User: How can a nanobody grip a helical surface where greasy side chains lie beside charged ones? The target is Ragulator complex protein LAMTOR3, from Cnidaria.

Target sequence: MTAVLGNYFQGLLSNIDGGLAFFVTDRNGVPIVKITNSKCPESATRASFLSTFAAATDQASKLGLSKNKRMICMYSSYQVVMFNYLPIVVTVIADSSANTGMILEMETEFSDVIEKMKSTILVKN

Starting nanobody: QLQLVESGGGLVQAGGSMRLSCAASRNVIFSTLGWHRQAPGKQRELVAKILVVFPEYADSVKGRFTISRDNTKNTVYLQMNSLKVEDTAVYYCAARPLLERDSYWGQGTQVTVSS

Here is the predicted structure of the unmutated complex.
Amino acid sequence: MTAVLGNYFQGLLSNIDGGLAFFVTDRNGVPIVKITNSKCPESATRASFLSTFAAATDQASKLGLSKNKRMICMYSSYQVVMFNYLPIVVTVIADSSANTGMILEMETEFSDVIEKMKSTILVKN
Amino acid sequence: QLQLVESGGGLVQAGGSMRLSCAASRNVIFSTLGWHRQAPGKQRELVAKILVVFPEYADSVKGRFTISRDNTKNTVYLQMNSLKVEDTAVYYCAARPLLERDSYWGQGTQVTVSS
Repeated sequence: MTAVLGNYFQGLLSNIDGGLAFFVTDRNGVPIVKITNSKCPESATRASFLSTFAAATDQASKLGLSKNKRMICMYSSYQVVMFNYLPIVVTVIADSSANTGMILEMETEFSDVIEKMKSTILVKN
Repeated sequence: QLQLVESGGGLVQAGGSMRLSCAASRNVIFSTLGWHRQAPGKQRELVAKILVVFPEYADSVKGRFTISRDNTKNTVYLQMNSLKVEDTAVYYCAARPLLERDSYWGQGTQVTVSS
């Protein structure tokens, strides 16, 4: 079961030209799915790095504009695109030159899968 | 190009069981796979689908129908139990490959449930 999900997200990452990592984690950055290639910076694989975006989206959600849905952080060599599905967080890391719009559009493919993962976690009572 | 071929339909008495098969012409491991049906005079409706590893069912078939797949045979199945007359329809196999917008469809197989 987990291997099939891992391969699904590997397929998504492989379709991002300049893609470096695709993470599906909880609020604390603990991986449910962790897909990286050899070019992914080691610091971005840490739970503390990934949990920063959960904290950021929580703060961004307090601005009176309703829940923050996505964050895009552009760095000199990298970009981070985070999708808020709390208690699940989806984080894509790519080269700064990668097509951000294509990464955002990929949400139409994976959103239903993430929602199913979310409801499975919430219904495990 | 992806071709889908349904089999297993036919006539069955109410309360009976039937298993539909759908063979894909190539690997469908990451496709969204599903079964739809269309009764005479009605719109085609989703019956069941597998979203990666997550099955979903229409409310009208929950507990009675089971969708499954055999990735080594590129085949998806629909096990239909406790069949009712209202399950009578043409059943269509559908597959949407990863990151594609449109689905591929089979030509359908008739299921007729008699009382």

Advisor: It has to bury nonpolar surface without leaving buried charges unpaired. All structures and binding outcomes here are computed predictions, not assay results.

With each chain numbered sequentially, the binder's CDR2 initially covers target V4, L5, Y8 and V113, while CDR1 touches target N7 and Y8. CDR3 places L98 and L99 against target L12. Binder E56 and R96 form salt bridges with target K116 and E109, respectively. Each step mutates the incumbent, the best design so far.

User: Does V52W with L98S improve binding?

Advisor: No, a large regression is predicted. Binder V52 lies against target V4, L5, Y8 and V113, and binder L98 against target Y8, G11, L12 and E109. The variant cannot be placed reliably. Tryptophan may crowd one patch while serine leaves the other uncovered, but their effects cannot be separated.

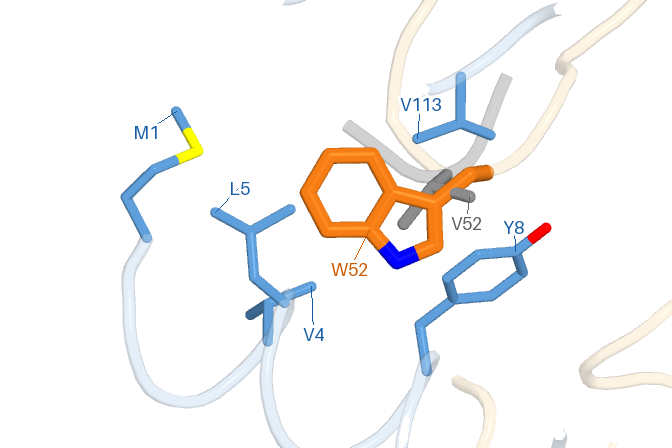
V52W near target V4, L5, Y8 and V113, with the old side chain gray, the new one orange and target residues blue. Here and below, any dashes link polar atoms that lie close in one sampled model; the discussion ignores those that don't recur across predictions.

User: Should F30V with L51D go into affinity maturation?

Advisor: No; the pair is predicted to undermine binding severely. F30 in CDR1 touches target N7 and Y8, and L51 in CDR2 touches target D112 and V113. No dependable complex emerges afterward. Aspartate could be repelled by target D112, though the smaller residue at binder position 30 may also contribute.

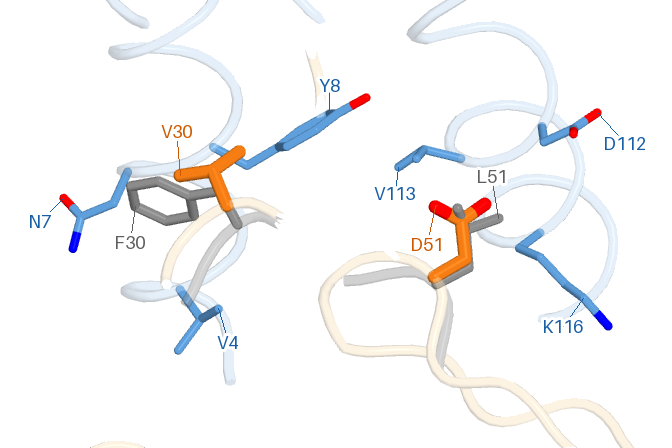
F30V and L51D, overlaid on the earlier pose, near target N7, Y8, D112 and V113.

User: Would one anticipate F30T binding less well than the incumbent?

Advisor: No, better binding is predicted, and F30T is carried forward. Threonine keeps the contact with target Y8 and trades N7 for G11. Binder I29 picks up target N7, while binder L98 leaves target Y8 and gains N15 and M106. A smaller side chain may let the loops settle differently.

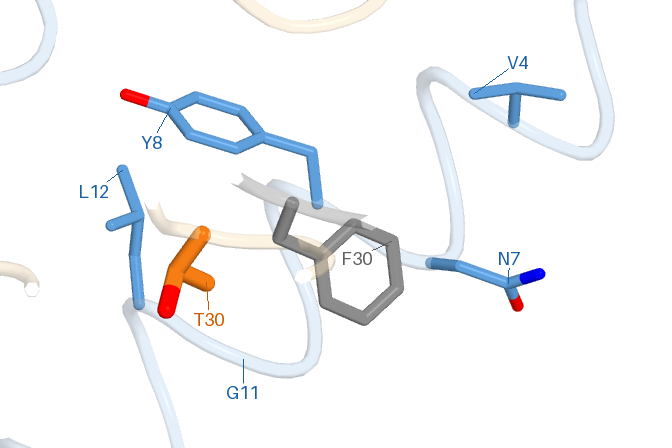
F30T beside target N7, Y8 and G11.

User: Predict the effect of L51W with L98N on complex formation.

Advisor: It is predicted to be strongly disfavoured. Binder L51 rests on target V113, and binder L98 on target L12, N15, M106 and E109; the variant has no trustworthy placement. Added bulk in CDR2, a polar amide on nonpolar surface, or both could be responsible.

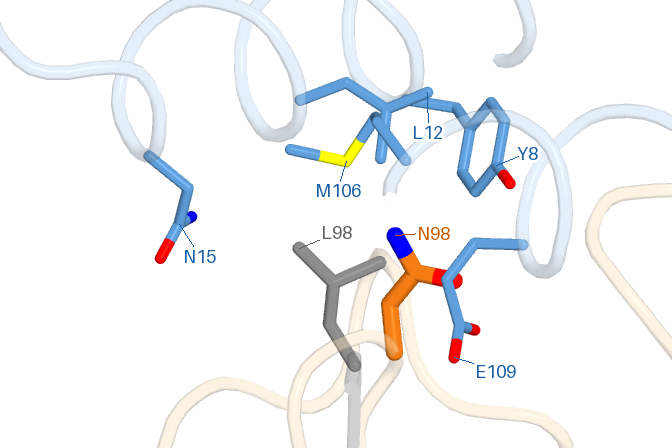
L98N, overlaid on the earlier pose, near target L12, N15, M106 and E109.

User: If the incumbent acquires V52I and E56Y, which way does binding move?

Advisor: Sharply downward, by prediction. Isoleucine keeps target V4, L5 and Y8 but loses V113. Tyrosine in CDR2 lies against target K116 but cannot replace glutamate's salt bridge to it. Losing that charge pair is a plausible cost, although neither mutation is isolated.

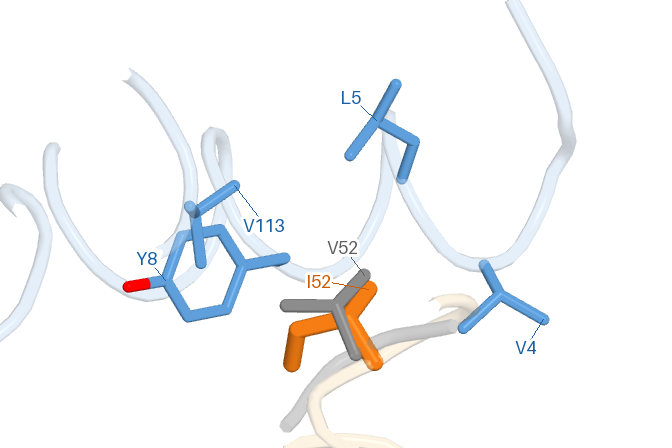
V52I among target V4, L5, Y8 and V113.

User: Is L33V an improvement?

Advisor: No; predicted binding is about the same, so the incumbent stays. Neither side chain at this CDR1 position contacts the target consistently, which may explain the tolerance. Nearby, binder I29 gains target Y8 and binder T30 gains target L12, without evident benefit.

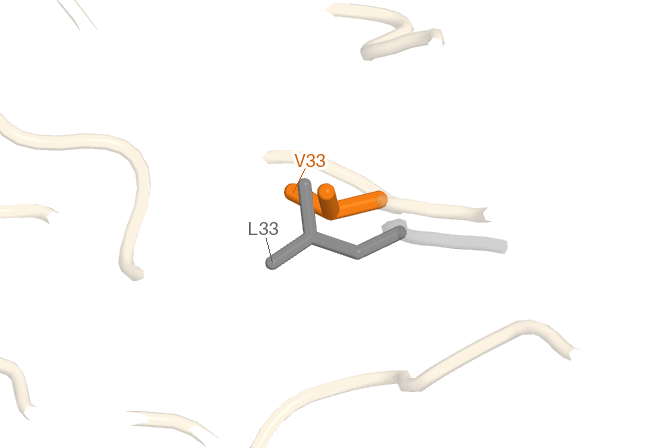
L33V, with no target residue close enough to draw.

User: Does R96I with L98D belong in the maturation round?

Advisor: No; it is expected to weaken binding greatly, and no convincing arrangement is found. Isoleucine cannot reproduce binder R96's salt bridge to target E109. Aspartate puts negative charge where leucine touches that same glutamate and target L12 and M106. Together they may turn CDR3's attraction into repulsion.

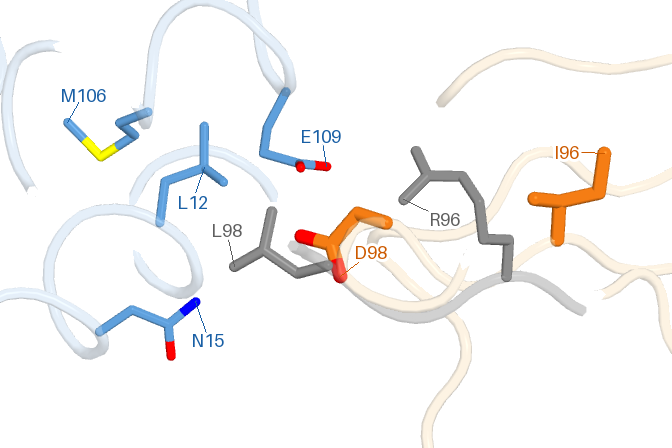
R96I and L98D near target L12, N15, M106 and E109.

User: Is V53L with L98N expected to bind less well than the incumbent?

Advisor: Yes, it is predicted to bind much less well. In CDR2, position 53 keeps target M1 and swaps V4 for L5. Binder N98 hydrogen-bonds to target N15 but loses M106, and binder L99 loses its backbone hydrogen bond to target E109. The new polar contact may not repay those losses, though V53L could share the blame.

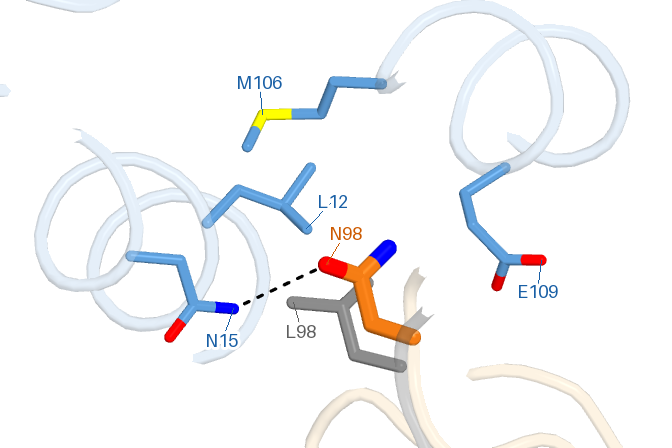
L98N beside target L12, N15, M106 and E109.

User: What do T30G and L98R do to complex formation?

Advisor: They are predicted to disfavour it heavily. Glycine only grazes target Y8, where threonine meets both Y8 and G11. Arginine forms a salt bridge with target E109 but gives up L12, N15 and M106, while binder R96 loses its own bridge. Apparently one charge pair merely replaces another, at the expense of packing.

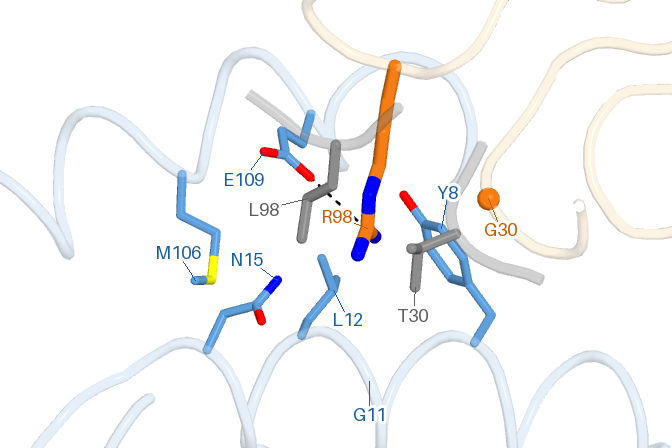
T30G and L98R near target Y8, G11, L12 and E109.

User: Suppose the incumbent takes V52I and F54V. Where does binding go?

Advisor: Far downward, the predictions suggest. Binder V52 fits against target V4, L5, Y8 and V113, and binder F54 lies along target K116. The variant's position is too uncertain to assign contacts. Enlarging one CDR2 side chain while shrinking another may spoil the loop's fit.

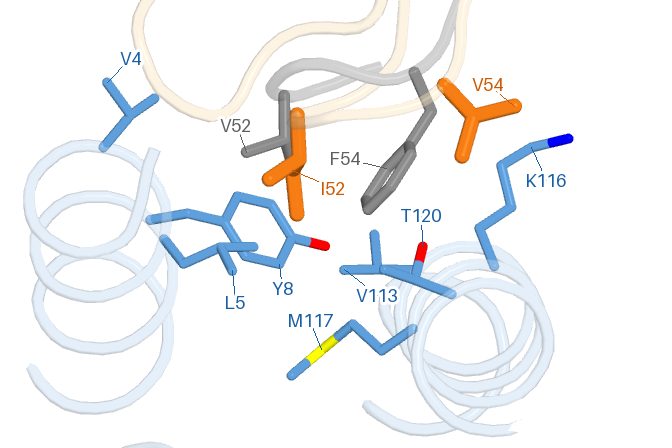
V52I and F54V, overlaid on the earlier pose, near target V4, L5, Y8, V113 and K116.

User: Does F54L alone improve binding?

Advisor: No; modelled binding is neither better nor worse, and F54 stays. Leucine retains target K116 and adds D112 and V113, while binder V52 loses target V4, L5 and V113. Gains and losses may cancel, and an aromatic ring seems dispensable here.

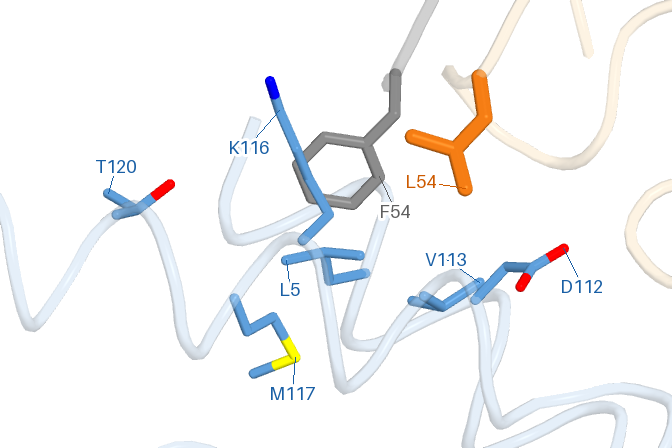
F54L beside target D112, V113 and K116.

User: Should S31T with L51I go into maturation?

Advisor: Yes; the pair is predicted to boost binding and joins the incumbent. Position 31 in CDR1 has no stable target contact before or after, and isoleucine touches target V113 as leucine does. Binder L98 regains target Y8 and G11 as binder T30 releases them. The β-branched side chains might reshape the loops, but the contacts offer no clear explanation.

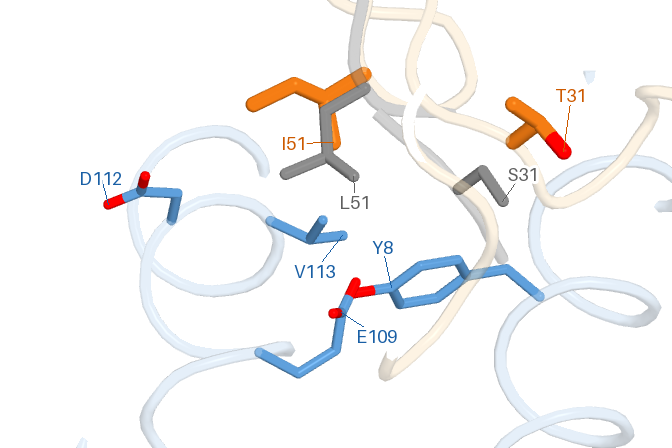
S31T and L51I near target Y8, E109, D112 and V113.

User: Would one anticipate L98W binding less well?

Advisor: Yes, its predicted binding is far weaker. Leucine nestles among target Y8, G11, L12 and E109, whereas tryptophan yields no reliable complex. This single mutation suggests that hydrophobicity is not enough: the indole is probably too large for the space.

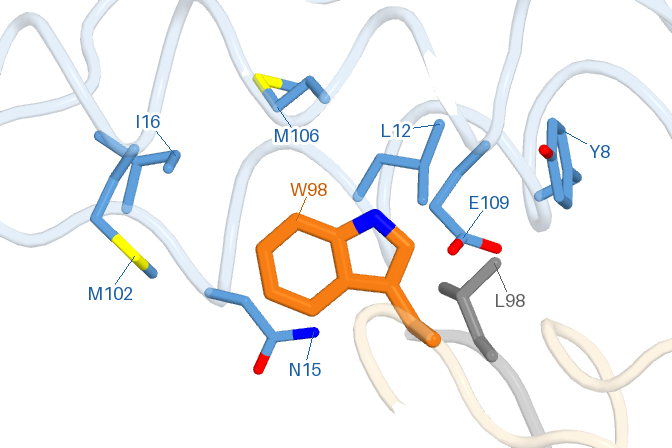
L98W among target Y8, L12, N15, M106 and E109.

User: Predict how T32R with P55T affects complex formation.

Advisor: It is predicted to be favoured, and both mutations are kept. In CDR1, T32 has no persistent contact, but arginine forms salt bridges with target E109 and D112 and hydrogen-bonds to target Y8 and the E109 backbone. Its long, positive side chain suits that acidic patch. Position 55 in CDR2 makes no lasting contact either way, yet removing proline could help indirectly.

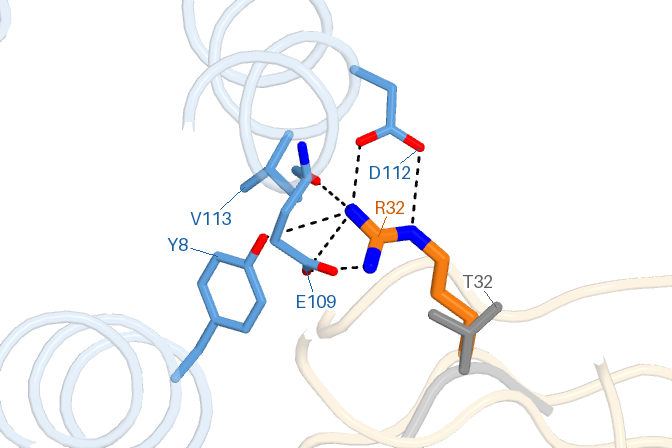
T32R beside target Y8, E109 and D112.

User: If the incumbent acquires V52L, which direction does binding take?

Advisor: Downward, according to the prediction. Leucine keeps target V4 and Y8 and gains V113 but loses L5, while neighbouring binder V53 loses target V4 and L5. The longer side chain may lift the loop off that helix.

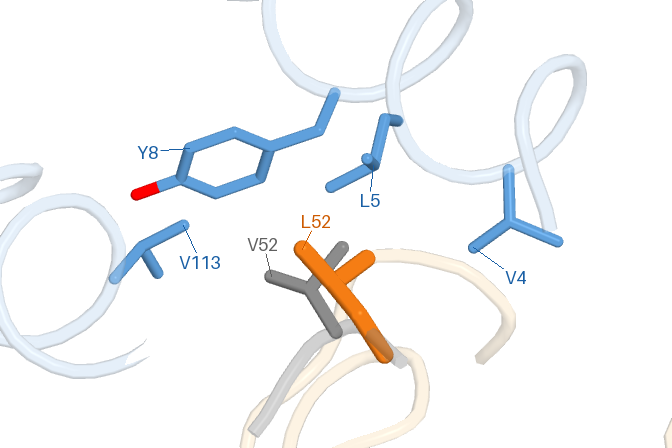
V52L among target V4, L5, Y8 and V113.

User: Is T30F with R32T an improvement?

Advisor: No; computed binding is comparable, so the incumbent stands. Both positions revert to their starting residues and cease to contact the target steadily, giving up threonine's packing on target N7 and Y8 and arginine's polar network. However, binder T31 now touches target Y8 and hydrogen-bonds to E109, which may compensate.

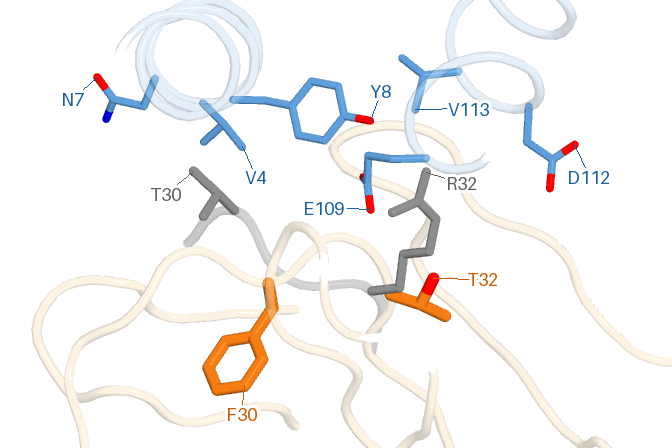
T30F and R32T near target N7, Y8, E109 and D112.

User: Which design is best overall?

Advisor: The one carrying F30T, S31T, T32R, L51I and P55T. It is predicted to bind far better than the start, with a confidently modelled interface.

Final sequence: QLQLVESGGGLVQAGGSMRLSCAASRNVITTRLGWHRQAPGKQRELVAKIIVVFTEYADSVKGRFTISRDNTKNTVYLQMNSLKVEDTAVYYCAARPLLERDSYWGQGTQVTVSS

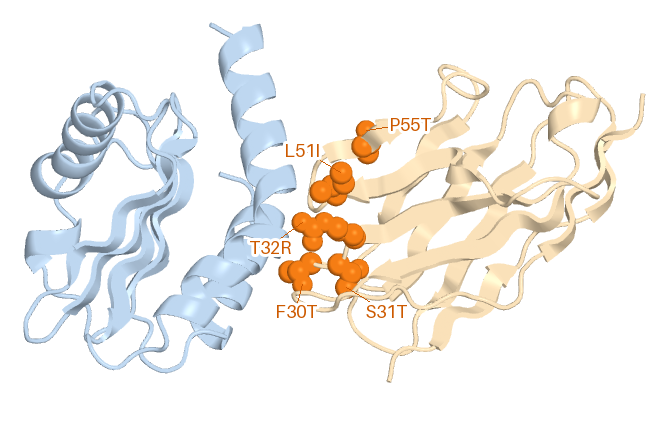
The final complex, with the target pale blue, the binder pale orange and side chains that differ from the start as orange spheres.

User: What does this target want from a binder?

Advisor: The predictions favour closely fitted nonpolar side chains flanked by complementary charges. Binder L98 and L99 cover the surface around target L12, while binder V52 and V53 cover target V4 and L5. Leucine looks best at 98 and valine at 52: every variant replacing either fares worse, although only L98W and V52L are isolated. Binder position 54 accepts phenylalanine or leucine against target K116.

Around that core, the predictions favour binder E56 opposite target K116, and a CDR1 hydrogen-bond donor for target E109, supplied by binder R32 or apparently T31. They argue against extra bulk at 52 and against polar, charged or oversized residues at 98. Less certainly, since the evidence comes from paired mutations, they discourage aspartate or tryptophan at 51 and removing the charge at 56 or 96.